The target is segregation and condensation protein B from Spirochaetota, possibly a single domain of it.

Target sequence: MGGDKFTSLIEAILFYETEVVSYEKLMRITNLDKDKILDIVNELNLDYQKALHGITIAEVAGGFAFQIKKDIFPEIRDIYNIRGKSRLSQSALTVLSIIAYKQPVTKGEIEAIRGVSADNQVRNLIEKGLIEIVGRKETFGKPLLYGTTKEFLKYFNLKSIKDLPEINELKSDEYSDDE

Starting minibinder sequence: MSEEYIKILRLKLSLQQVLLKEEVIENGGDAEELEEYFDEIYEALEDEEKYKASLKKLKKFIKKVEKKKQ

All structures and effects on binding described here were computed rather than measured.

The first variant, L55I/I62L, altered the binder's third helix, where L55 lay against target L170 and I62 against target K171. It ranked higher than the starting design and became the baseline. I55 only grazed L170, and L62 lightly touched L170 and K171, so the contacts did not explain the gain.

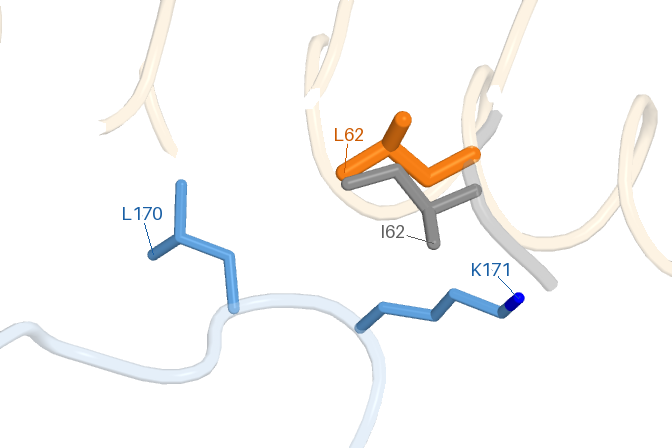
I62L beside target L170 and K171, with the old side chain gray, the new one orange and target residues blue. Throughout, dashed lines are the polar contacts of just the one model drawn; some don't hold up in repeat predictions, and the text doesn't count them.

L11F/S14T moved to the first helix. Binder L11 sat among target L93, L96, S97, F152 and F156, while binder S14 hydrogen-bonded to Q90 and touched L93. The variant ranked far lower. No reliable bound arrangement emerged, leaving no contacts from which to judge either mutation.

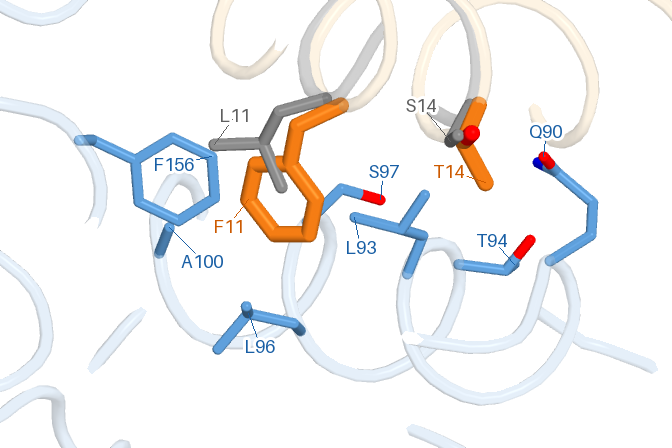
L11F/S14T laid onto the earlier design's pose, near target Q90, L93, S97 and F156.

S14Q/E66V replaced the same serine, along with a third-helix glutamate that formed a salt bridge with target K171. The pair was predicted to be very harmful, and the binder could not be placed with confidence. Glutamine may have been too long for the space beside Q90 and L93, but the valine could also have contributed.

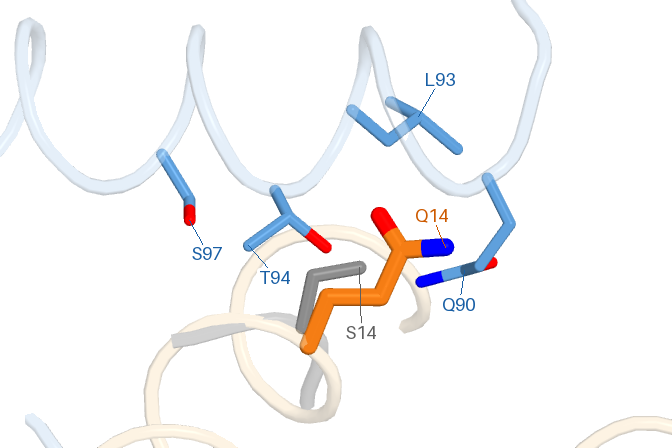
S14Q overlaid on the earlier design's pose, with target Q90, L93, T94 and S97.

S14T/L15Y changed the serine and its neighbor L15, which contacted target I98, Y101 and I167 and made a backbone hydrogen bond to S97. The modelled interface improved greatly, and this became the baseline. T14 kept the Q90 bond and the L93 contact while adding T94 and S97. Y15 rested against S97, I98, Y101 and I167 and extended to K102, although binder V18 lost target I113. Threonine's extra methyl and tyrosine's broad ring probably filled the surface more fully, but their shares could not be separated.

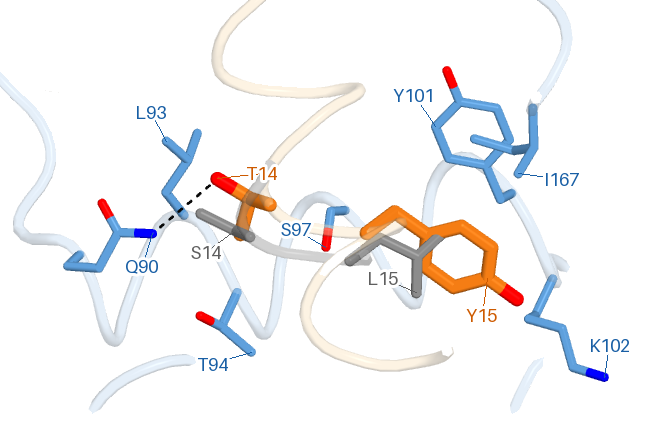
S14T/L15Y among target Q90, L93, T94, S97, Y101, K102 and I167.

L11F/K68L enlarged the binder leucine in the largely hydrophobic pocket around target L96, F152 and F156, and replaced a lysine with no stable target contact. The ranking was essentially unchanged, so neither mutation was kept. F11 retained the leucine's partners and added A100, Y101 and L164, while L68 stayed clear of the target. Phenylalanine could apparently fit here without any net benefit. Its earlier poor showing with T14 came in a binder lacking Y15, which suggested that context mattered.

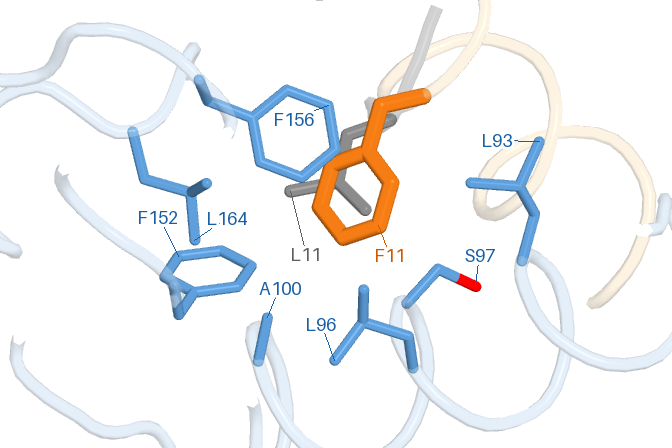
L11F surrounded by target L93, L96, A100, F152, F156 and L164.

In L13I/L19F, both original binder leucines were peripheral, L13 brushing target L170 and L19 brushing I167. The modelled interface deteriorated sharply. I13 had no lasting contact, F19 reached K102 and I113, and binder T14 lost S97. The ring may have disturbed the seating of the helix, or the beta-branched isoleucine may have suited a helix less well than leucine.

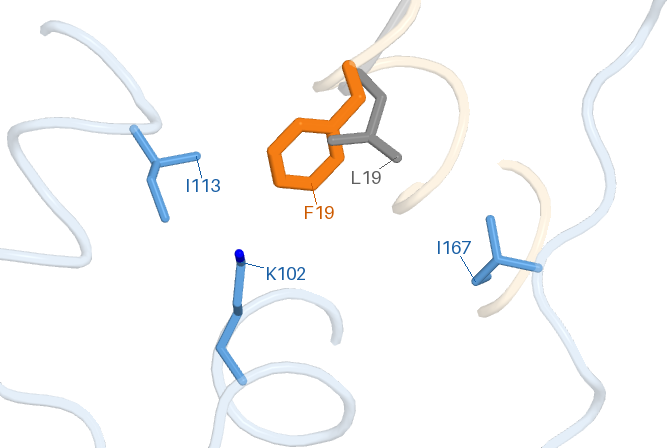
L19F with target K102, I113 and I167.

R10F/L11V changed the binder's pocket leucine and the preceding arginine, which hydrogen-bonded to target Q90 and leaned on L93, close to the like-charged R87. This variant ranked far below the baseline. F10 kept only L93, V11 touched only S97 and F156, and T14 lost its own bond to Q90. Valine was probably too short to fill the pocket, and any relief of charge repulsion did not offset the losses.

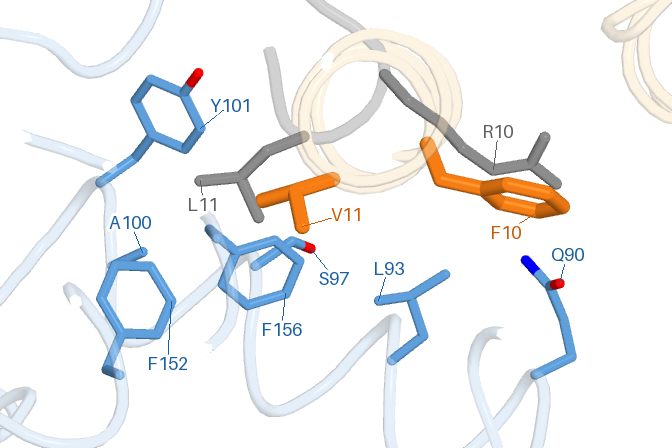
R10F/L11V facing target Q90, L93, S97, F152 and F156.

L11Y/Y42L substituted the pocket leucine again, together with a second-helix tyrosine that rested on target Q90. A large harmful effect was predicted. Y11 gained L164 but lost L93, and L42 scarcely reached Q90. Binder E4 also lost its hydrogen bond to N157, and I8 its contact with L158. Since phenylalanine had been tolerated, placing a hydroxyl in a greasy pocket was a plausible cost, though Y42L may have added to it.

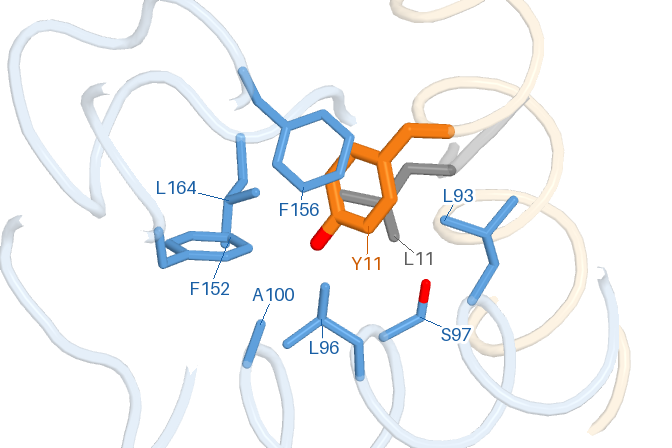
L11Y near target L93, L96, F152, F156 and L164.

K12N/L20F involved a binder lysine lying on target P165 and a leucine just touching L170. It ranked lower. Yet N12 formed hydrogen bonds to Y101 and to the backbone of P165 and E166, and F20 settled against L170 and K171. These contacts did not account for the result, although new hydrogen bonds need not repay the cost of displacing water from polar groups.

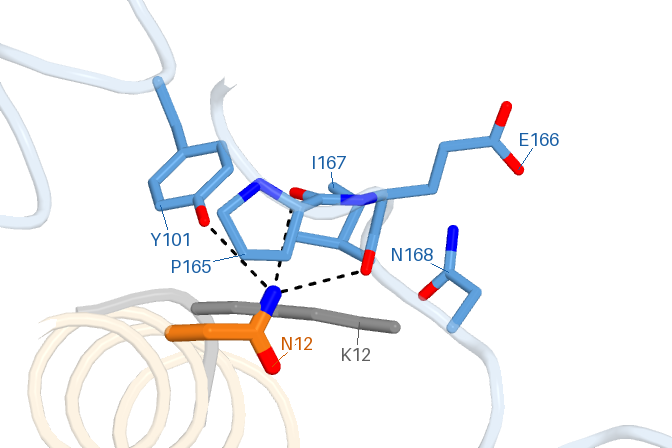
K12N beside target Y101, P165 and E166.

T14A/Q16A trimmed two polar binder residues. T14 had bonded to target Q90 and touched L93, T94 and S97, while Q16 had lain along I167 and L170 and bonded to the N168 backbone. The change was predicted to be harmless, but with no gain the baseline stayed. A14 kept only L93 and A16 only L170. Either the lost bonds mattered little, or compensation came from alanine's helix preference and from new backbone-mediated bonds between binder Y15 and target S97 and between binder K59 and target S172.

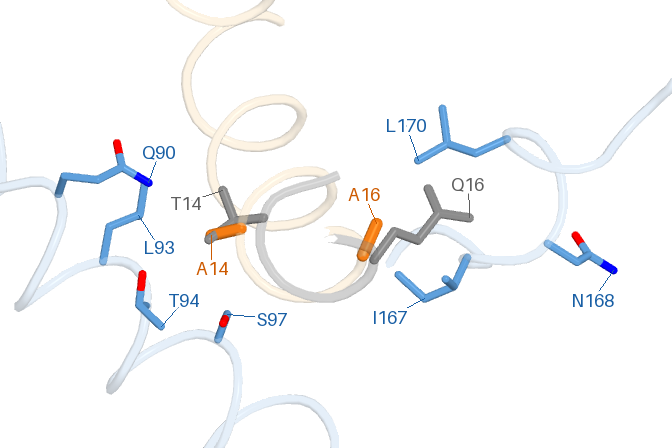
T14A/Q16A with target Q90, L93, T94, S97, I167, N168 and L170.

E23K/Y42W reversed the charge of a binder glutamate paired with target K171 and enlarged the ring on Q90. The modelled interface held roughly steady, although the binder shifted. K23 made no persistent contact and W42 still rested on Q90. Binder L11 lost L93, and L58 took up contact with L170 as Q16 gave it up. The salt bridge appeared dispensable.

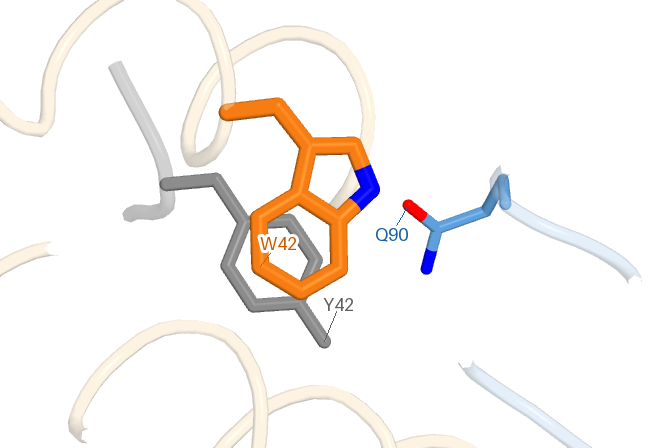
Y42W against target Q90.

E23R/K56R again replaced the partner of target K171, along with a third-helix lysine that grazed target E179. It ranked about level with the baseline. R23 did not engage the target, R56 remained marginal, and binder Q16 lost L170. Charges at these edges seemed to count for little, perhaps because water screened them.

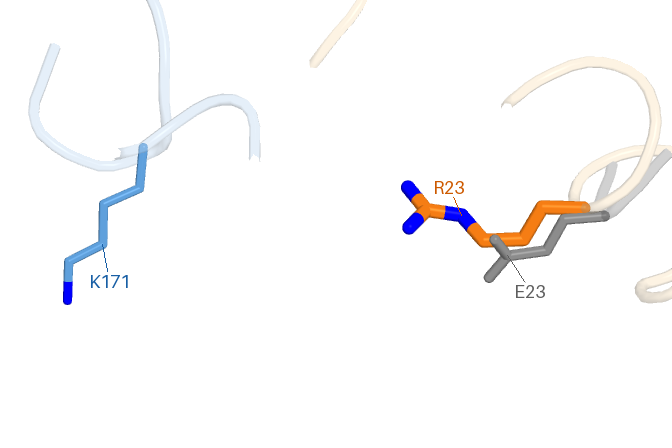
E23R near target K171.

E3L/Y15L exchanged a binder glutamate that barely reached target R77 and restored leucine where the tyrosine spanned S97, I98, Y101, K102 and I167. The pair was predicted to be strongly harmful. L3 was just as marginal, whereas L15 lost S97 and K102, and T14 also lost S97. Binder V18 regained I113. Losing the ring was the likelier cause, though E3L was not tested alone.

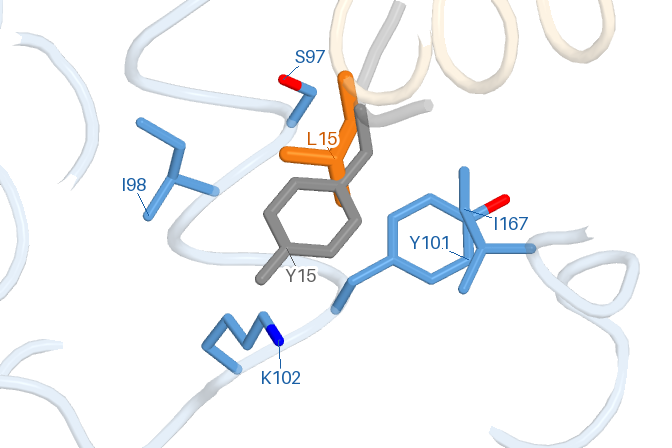
Y15L among target S97, I98, Y101, K102 and I167.

E23G/L58V removed the binder side chain paired with target K171 and shortened a leucine that skimmed L170. The predicted effect was neutral. The binder moved, V58 met L170, and new contacts formed with the target's tail, including a salt bridge from binder K12 to E174. Those may have compensated, but the result again suggested that E23 was not essential.

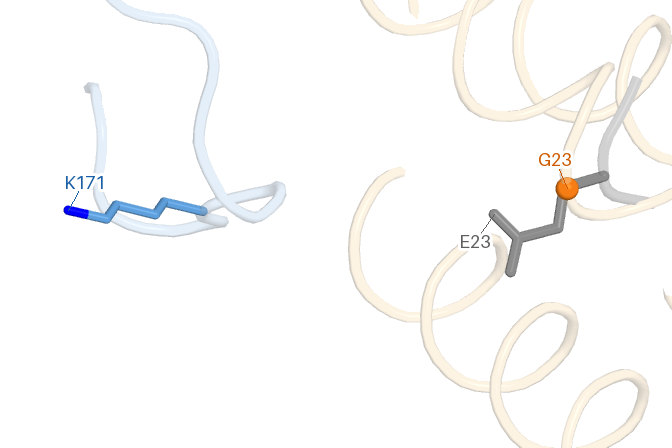
E23G near target K171.

E4Q/R10Y changed the binder's hydrogen-bonding partners for target N157 and Q90, respectively. The modelled interface deteriorated. Q4 preserved the N157 bond, and Y10 bonded to Q90 and lay against Q90 and L93. As with F10, binder T14 lost its Q90 bond, but alanine at position 14 had done without it. An aromatic at position 10 may have fitted less well than flexible arginine, although the contacts gave no clear explanation.

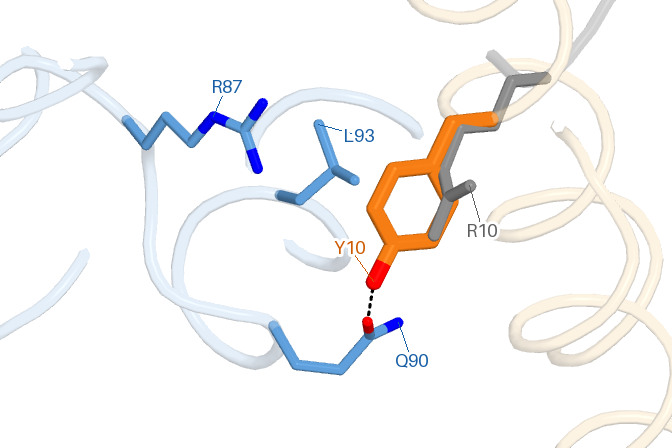
R10Y with target R87, Q90 and L93.

L11Y/T14S replaced the binder leucine facing target L96, F152 and F156 and took away the methyl of the threonine beside L93, T94 and S97. The ranking fell far below the baseline, and no dependable pose was found. This second poor result with Y11 strengthened the suspicion that the pocket disfavored a hydroxyl, although the serine's part remained unknown.

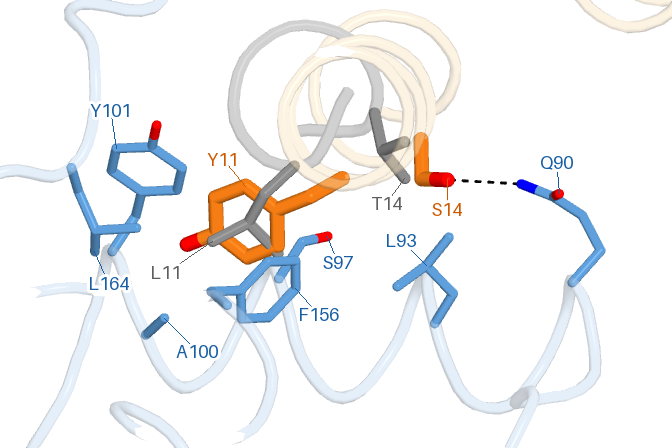
L11Y/T14S superposed on the earlier design's pose, near target Q90, L93, S97, F156 and L164.

K7W/L19Y put aromatics in place of binder K7, which bonded to the target's Y155 backbone and lay across Y155 and F156, and L19, which brushed I167. The modelled interface deteriorated markedly. W7 touched only F156, and Y19 found no steady partner. Lysine probably suited its site by combining a nonpolar stalk with a tip that could reach the backbone, though a ring at position 19 had also featured in an earlier large drop.

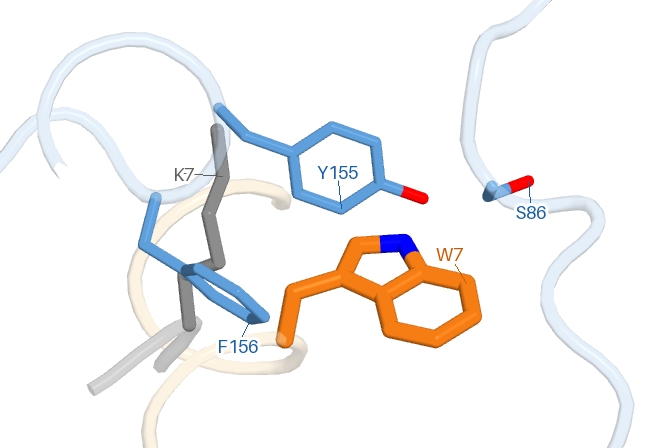
K7W beside target Y155 and F156.

Y15H/K56R placed a smaller ring at the binder position covering target S97, I98, Y101, K102 and I167, and changed the lysine grazing E179. It ranked lower. H15 touched the same residues as tyrosine, and R56 barely met D177. Because K56R had appeared in a neutral variant, histidine was the likelier cause, perhaps offering too little nonpolar surface.

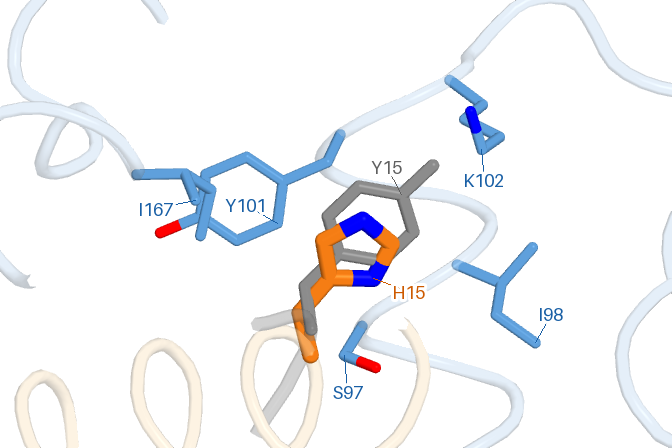
Y15H with target S97, I98, Y101, K102 and I167.

The best design overall was therefore the one combining L55I/I62L with S14T/L15Y. It ranked far higher than the start, and its interface was predicted with confidence.

Final sequence: MSEEYIKILRLKLTYQQVLLKEEVIENGGDAEELEEYFDEIYEALEDEEKYKASIKKLKKFLKKVEKKKQ

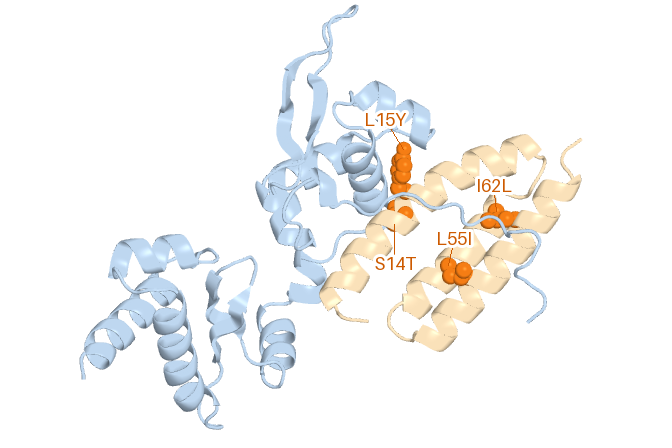
The final complex, with the target pale blue, the binder pale orange and side chains differing from the start as orange spheres.

The predictions favored a binder whose first helix carried most of the interface. Position 15 preferred tyrosine, spread between target S97, I98, Y101, K102 and I167, over leucine or histidine. Position 11 suited a sizable nonpolar side chain facing L96, F152 and F156: leucine, or phenylalanine when Y15 was present. Position 14 suited a compact residue such as threonine or alanine. Binder K7 on target Y155 and F156, and binder R10 at target Q90, were best left long and polar-tipped. Binder I8 added hydrophobic contact with target F156, L158 and P165 but was never varied, and I55 and L62 were favored as a pair. Binder E23 and the hydrogen bond from Q16 appeared optional.

With the caveat that every mutation was tested alongside another, the predictions argued against valine or tyrosine at binder position 11, glutamine at 14, aromatics at 7, 10 and 19, and adding contacts for their own sake.